A phenylalanine is the most distinctive residue of this site on an archaeal protein adenylyltransferase. It lies on a helix that also carries leucines, alanines, an isoleucine and several acidic residues.

The target sequence is: MIKRDIVLGRLDELLPELKKNYKVKEIGLFGSVARNEYKTGSDIDFLVEFEKGADLFDLAALGIFLEDEFESKVDIISKRAVRDELKSRIFSEVVYAHA

The starting design, a 78-residue minibinder with three helices, is: SLSPEEKQKIFKEVAEIALAPFGTYENLFMEEYPGGYDEQIEYLEKQLSADKGNSEESKRRRRLLIRAIEIIKKLKNQ

Co-folded model of the target and the binder:
Amino acid sequence: MIKRDIVLGRLDELLPELKKNYKVKEIGLFGSVARNEYKTGSDIDFLVEFEKGADLFDLAALGIFLEDEFESKVDIISKRAVRDELKSRIFSEVVYAHA
Amino acid sequence: SLSPEEKQKIFKEVAEIALAPFGTYENLFMEEYPGGYDEQIEYLEKQLSADKGNSEESKRRRRLLIRAIEIIKKLKNQ
Repeated sequence: MIKRDIVLGRLDELLPELKKNYKVKEIGLFGSVARNEYKTGSDIDFLVEFEKGADLFDLAALGIFLEDEFESKVDIISKRAVRDELKSRIFSEVVYAHA
Repeated sequence: SLSPEEKQKIFKEVAEIALAPFGTYENLFMEEYPGGYDEQIEYLEKQLSADKGNSEESKRRRRLLIRAIEIIKKLKNQ
């Protein structure tokens, strides 16, 4: 069952591995799961800040890892790439994982 | 079976070979990166079509290429 607290709790457990293996500095949950409005078949939306020097491999491999972990399609948005018109909405709803 | 660390190392090595012309993640979001999104997609699609192995490494490489192509297509269409 995809629910906010379940996904966030699992992210908290995974955070050391995400930092070590995918150059993740911070990762948060936003979108329908963060609002507890998830519908089956929807993407799980993650907002990620990467360490300096991260590359396309880190982004792509992170996505594969999270899809395998949650058995769902995931969408990873780099915090750096958030369009200005979306920043207010996304940043107001995001819930960050904590180690 | 392979440990999570060994799997990650193999994924990284394969991705570095497939993605080397594109540089770092930061370069992909900068207008100064040589080549446009269409050239990047064409390169990756060529690599994908050439990868016909049935090993776990080949399957993972193809998954990685597919996702990289999806990422670049999303960036192109923003």

All structures and outcomes here are computed rather than measured, with each effect judged by comparing how a structure prediction model scores the interfaces. Every substitution is on the binder, and each variant is compared with the working design, meaning the best one so far. Initially that is the starting design, which the model cannot place reliably on the target, so its residues have no assignable contacts.

The first variant has aspartate in place of Glu5 in helix 1, with lysine in place of Arg63 and isoleucine in place of Lys74 in helix 3. Predicted affinity decreases. Two substitutions preserve charge and one removes it, but the binder's placement remains uncertain, and no contact explains the loss.

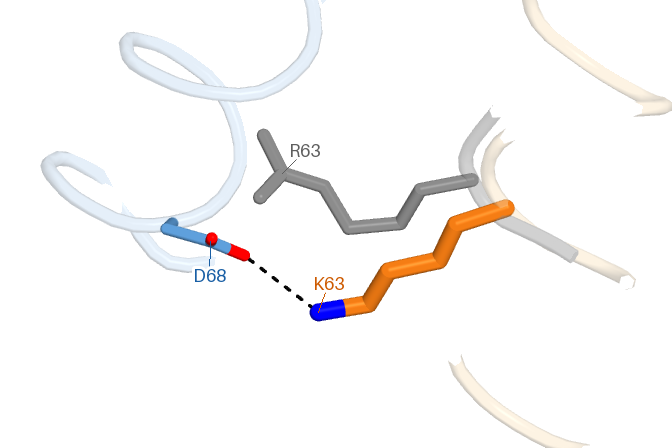
Lysine in place of binder Arg63 is shown with target Asp68, with the old side chain gray, the new one orange and target residues blue. The close-ups each come from a single predicted structure, whose polar contacts are dashed; only those that persist from model to model count as bonds in the text.

Working again from the starting design, take isoleucine in place of Leu19 in helix 1, aspartate in place of Glu26 in a loop, and phenylalanine in place of Leu64 in helix 3. This variant is inferior by the score and has no dependable pose either. The substitutions mainly alter size and shape, and their effects cannot be separated.

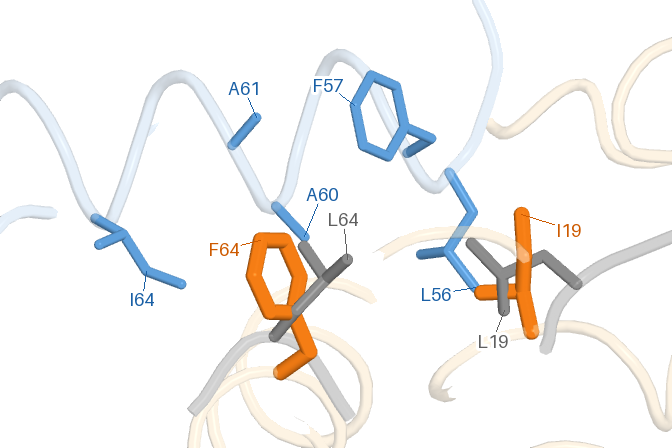
Phenylalanine in place of binder Leu64 and isoleucine in place of Leu19 appear with target Leu56, Phe57, Ala60, Ala61 and Ile64.

Glycine in place of Arg63 removes a side chain from helix 3 altogether. Predicted affinity falls, with the docking still unresolved. Glycine tends to destabilize helices, which may contribute here, although there are no contacts to check that against.

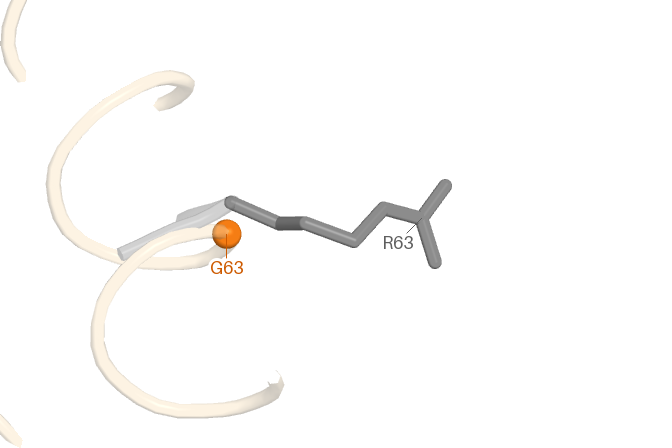
Glycine in place of binder Arg63 is shown, with no target residue near enough to draw.

Another variant combines glutamine in place of Phe11 in helix 1, tyrosine in place of Phe29 in a loop, and valine in place of Arg67 in helix 3. The modelled interface deteriorates. No trustworthy arrangement of the two chains emerges, so the cause stays open.

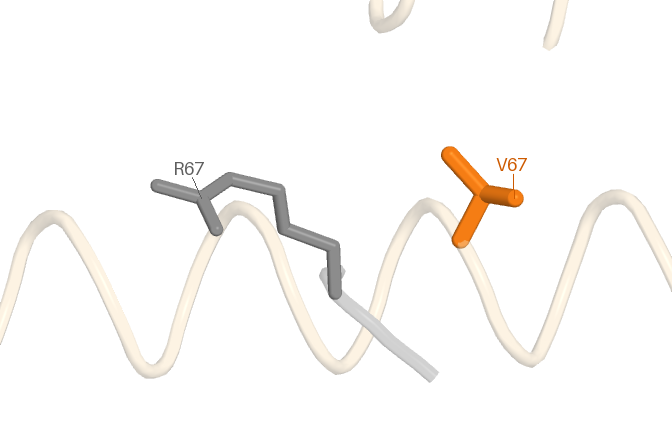
Valine in place of binder Arg67 is shown without target residues, since none lies within drawing range.

In helix 1, leucine goes in place of Glu5, and alanine in place of both Phe11 and Lys12. Predicted affinity decreases. Leucine and alanine both suit helices, yet the binder still finds no settled position from which to read a reason.

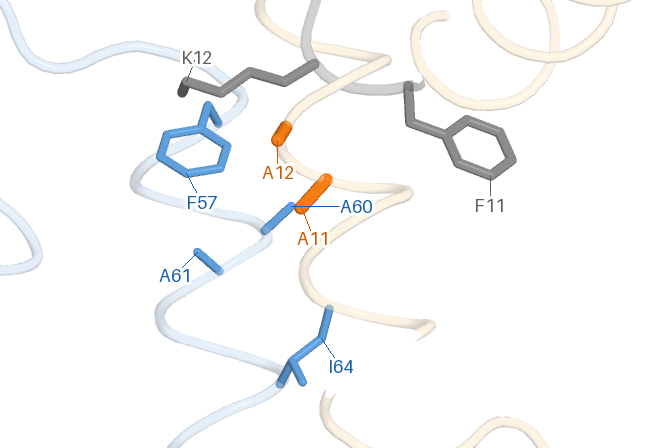
Alanines in place of binder Phe11 and Lys12 are shown with target Phe57, Ala60, Ala61 and Ile64.

Serine in place of Arg67 exchanges a long cationic side chain in helix 3 for a short neutral one. The result is inferior by the score. Arginine's reach or charge may be useful here, a tentative inference given that neither design docks convincingly.

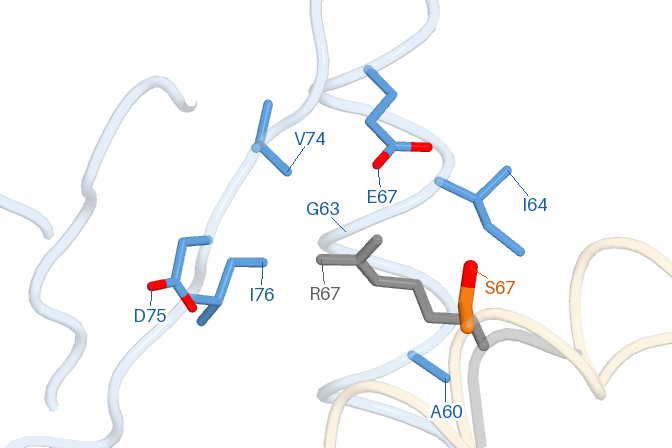
Serine in place of binder Arg67 appears among target residues including Ala60, Gly63, Glu67 and Val74.

Toward the ends of the chain, a variant puts histidine in place of Pro4 in helix 1, lysine in place of Ile72 in helix 3, and tryptophan in place of the terminal Gln78. Predicted affinity falls, and the placement is too uncertain to say why. The starting design remains the working design.

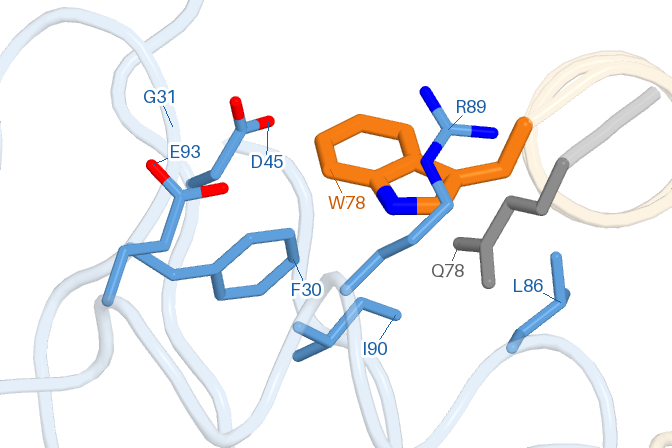
Tryptophan in place of binder Gln78 is drawn with target residues including Phe30, Leu86, Arg89 and Ile90.

The next variant changes each helix in turn, with isoleucine in place of Phe11, methionine in place of Leu44 and leucine in place of Ile72. Predicted affinity rises sharply, and the binder now takes a well-defined position. Its Ile11 rests against target Phe57 and Ala61, its Met44 meets target Leu56 and Phe57, and its Leu72 touches target Leu56.

The three new side chains thus converge on one hydrophobic patch. All were already nonpolar before the change, so the gain probably comes from better shape complementarity, though this variant alone cannot apportion the credit. All three substitutions are carried into the working design.

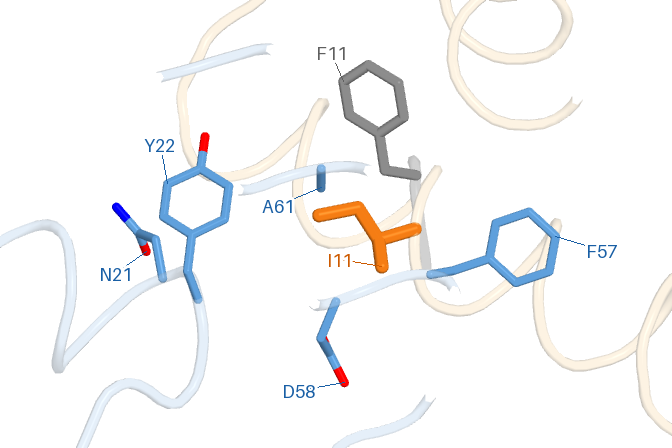
Isoleucine in place of binder Phe11 is shown with target Asn21, Tyr22, Phe57, Asp58 and Ala61.

On that background come phenylalanine in place of Gln40 and leucine in place of Met44 in helix 2, plus proline in place of Glu56 in helix 3. Of the old residues, only Met44 has consistent partners, target Leu56 and Phe57. The modelled interface deteriorates badly.

The binder's new Phe40 reaches target Leu56, but its Leu44 only grazes target Phe57, and its Pro56 makes no lasting contact. The whole binder shifts: Gln8 loses its packing and backbone hydrogen bond with target Asn21, and Ile11 comes off target Phe57. Methionine's longer, flexible chain may fit the patch better than leucine, but the added ring or a proline in a helix could also be responsible.

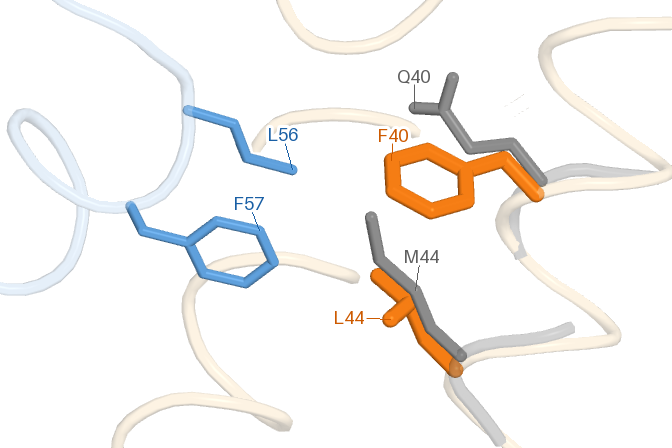
Leucine in place of binder Met44 and phenylalanine in place of Gln40 appear with target Leu56 and Phe57.

Phenylalanine in place of Ile11 restores the starting residue at the helix 1 position that touches target Phe57 and Ala61. Predicted affinity falls steeply, and the defined pose disappears. This single substitution shows that Ile11 matters even with the binder's Met44 and Leu72 present. The aromatic ring is plausibly too bulky for a space that isoleucine fills well. Glutamine and alanine appeared here only alongside other substitutions, so they say little about how small or polar the side chain can be.

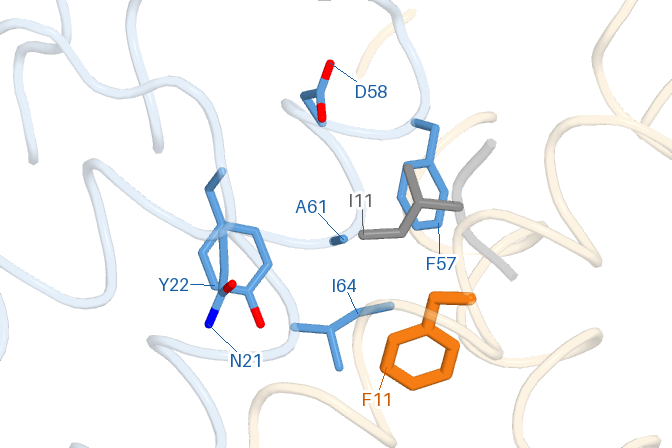
Phenylalanine in place of binder Ile11 is drawn with target residues including Asn21, Tyr22, Phe57 and Ala61.

Next are isoleucine in place of Ala15, threonine in place of Glu26 and tryptophan in place of Arg67. In the working design, Ala15 in helix 1 lies against target Phe57, and the loop residue Glu26 against target Gly53. From helix 3, Arg67 runs along target Ala60 and Gly63, forms a salt bridge with target Glu67 and hydrogen-bonds to the backbone of target Val74.

The variant is far inferior by the score and can no longer be placed reliably. Tryptophan cannot reproduce arginine's salt bridge, an explanation consistent with the earlier losses involving serine and valine. Crowding at binder position 15 or the loop substitution could contribute too.

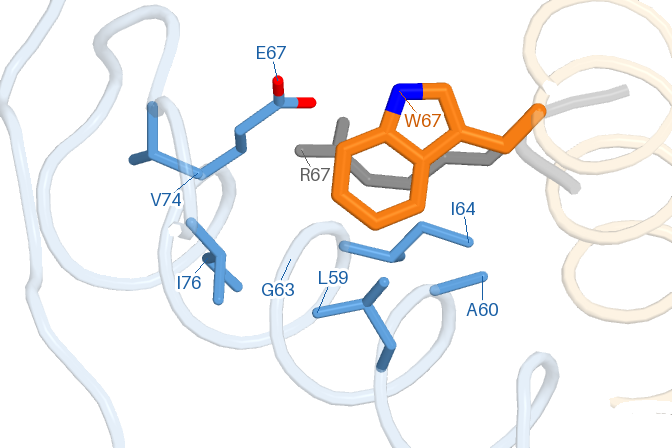
Tryptophan in place of binder Arg67 is shown with target residues including Ala60, Gly63, Glu67 and Val74.

Lysine in place of Leu19 alters a helix 1 residue that contacts target Asp55 and Phe57. Predicted affinity decreases greatly, and no credible pose remains. Although the aspartate might look like a partner for lysine, the likelier reading is that leucine helps bury the target's phenyl ring, a job for which a charged side chain is poorly suited.

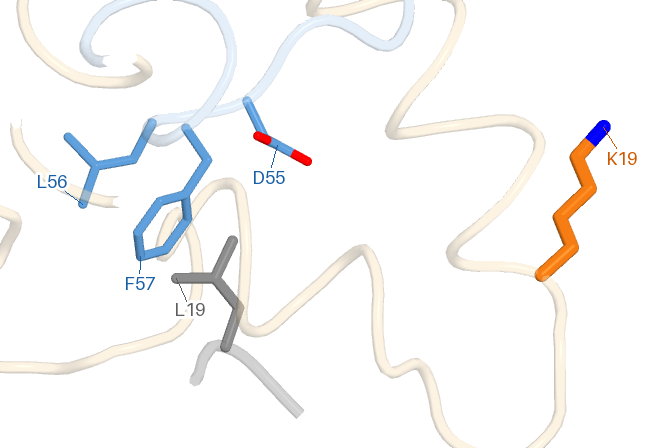
Lysine in place of binder Leu19 is overlaid on the working design's pose, with target Asp55, Leu56 and Phe57.

In helix 3, phenylalanine goes in place of Arg60, which only brushes target Ile64. Predicted affinity increases. The new ring sits against that isoleucine, probably covering nonpolar surface that the flexible, charged arginine leaves exposed. Phe60 joins Ile11, Met44 and Leu72 in the working design.

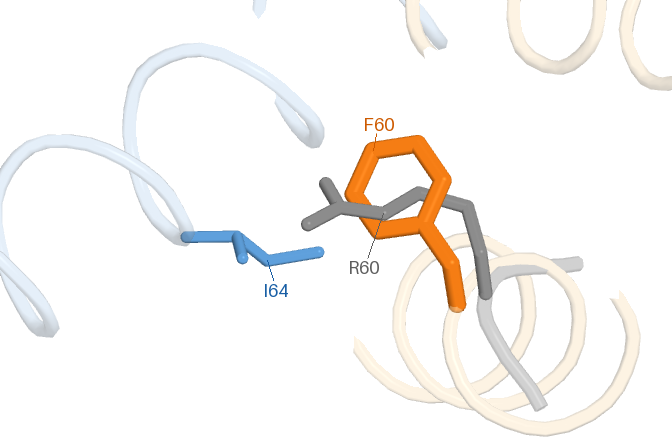
Phenylalanine in place of binder Arg60 is shown with target Ile64.

A further variant has leucine in place of Glu26 in the loop, with tryptophan in place of Arg63 and phenylalanine in place of Leu64 in helix 3. Beforehand, the binder's Glu26 touches target Gly53, and its Arg63 lies on target Ile64 while pairing with target Asp68. Its Leu64 nestles among target Phe57, Ala60, Ala61 and Ile64.

The modelled interface deteriorates severely, and the docking becomes uncertain. Losing the salt bridge and forcing a ring into leucine's space are both plausible causes. Earlier variants with substitutions at binder positions 63 and 64 also lost ground, but no single cause is isolated here.

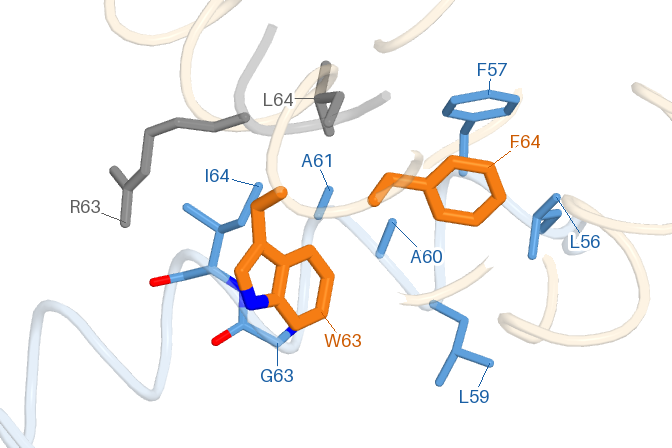
Phenylalanine in place of binder Leu64 and tryptophan in place of Arg63 are overlaid on the working design's pose, with target residues including Phe57, Ala60, Ala61 and Ile64.

Back in helix 1, lysine goes in place of both Pro4 and Glu5, and valine in place of Ala15. The binder's Pro4 makes glancing contact with target Glu17 and Asn21, its Glu5 has no regular partner, and its Ala15 touches target Phe57. Predicted affinity falls by a wide margin.

The new Lys4 packs against target Glu17 and forms a salt bridge with it, while the binder's Val15 still meets target Phe57, so the contacts do not account for the drop. Both variants that enlarge Ala15 fare very poorly, which hints at limited room, but both carry other substitutions.

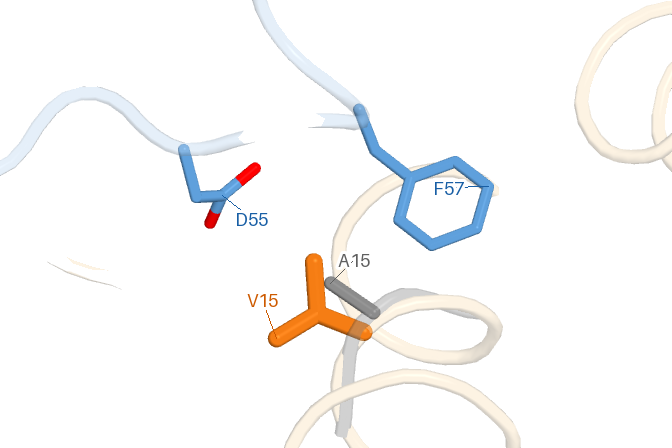
Valine in place of binder Ala15 appears with target Asp55 and Phe57.

Asparagine in place of Glu26 shortens and neutralizes the loop residue beside target Gly53. Predicted affinity is essentially unchanged, and the working design keeps its glutamate. Asparagine makes only light contact with target Ala54, Asp55 and Leu56, and the even result suggests that a negative charge is not essential here.

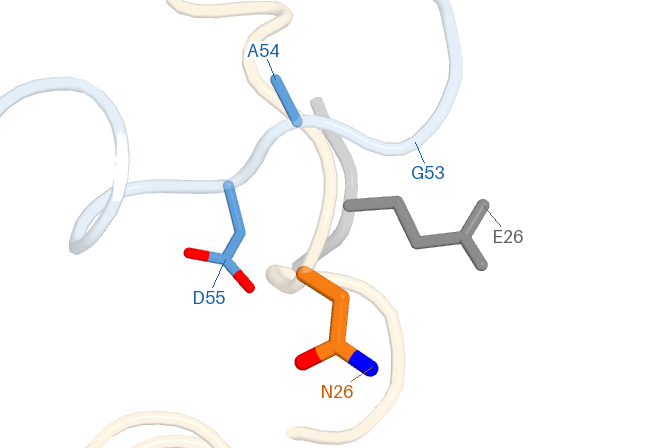
Asparagine in place of binder Glu26 is shown with target Gly53, Ala54 and Asp55.

The best design overall has isoleucine in place of Phe11, methionine in place of Leu44, phenylalanine in place of Arg60 and leucine in place of Ile72. It is far superior to the starting design by the score, and its interface is predicted with confidence.

Its sequence is: SLSPEEKQKIIKEVAEIALAPFGTYENLFMEEYPGGYDEQIEYMEKQLSADKGNSEESKFRRRLLIRAIEILKKLKNQ

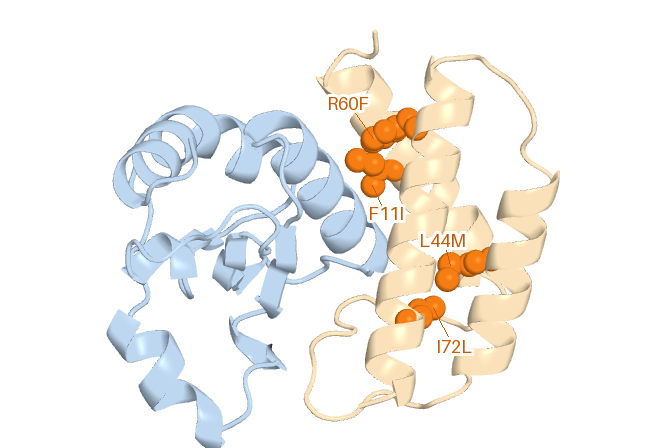
The whole final complex is shown with the target pale blue, the binder pale orange and the side chains that differ from the start as orange spheres.

What the predictions favor is a closely fitted, mostly aliphatic surface around target Leu56 and Phe57. The binder's Ile11, Val14, Ala15, Ala18 and Leu19 meet the ring from helix 1, while its Leu28, Met44, Leu64, Leu65, Ala68, Ile71 and Leu72 complete the cover over the pair. Single substitutions support isoleucine over phenylalanine at binder position 11 and leucine over lysine at 19. The case for Ala15, Met44, Leu64 and Leu72 rests on combined changes. Aromatic side chains have a place farther out, with binder Phe60 on target Ile64 and binder Phe29 against target Phe50, Leu59 and Ser78.

Around that core, the favored design pairs its Arg63, Arg67 and Lys74 with target Asp68, Glu67 and Asp75, respectively. Its Gln8 and Arg67 also hydrogen-bond to the target backbone at Asn21 and Val74, and its position 26 accepts either glutamate or asparagine. The predictions argue against putting charge or extra bulk next to target Phe57 and, more tentatively, against giving up the two arginines that reach the site's acidic edge.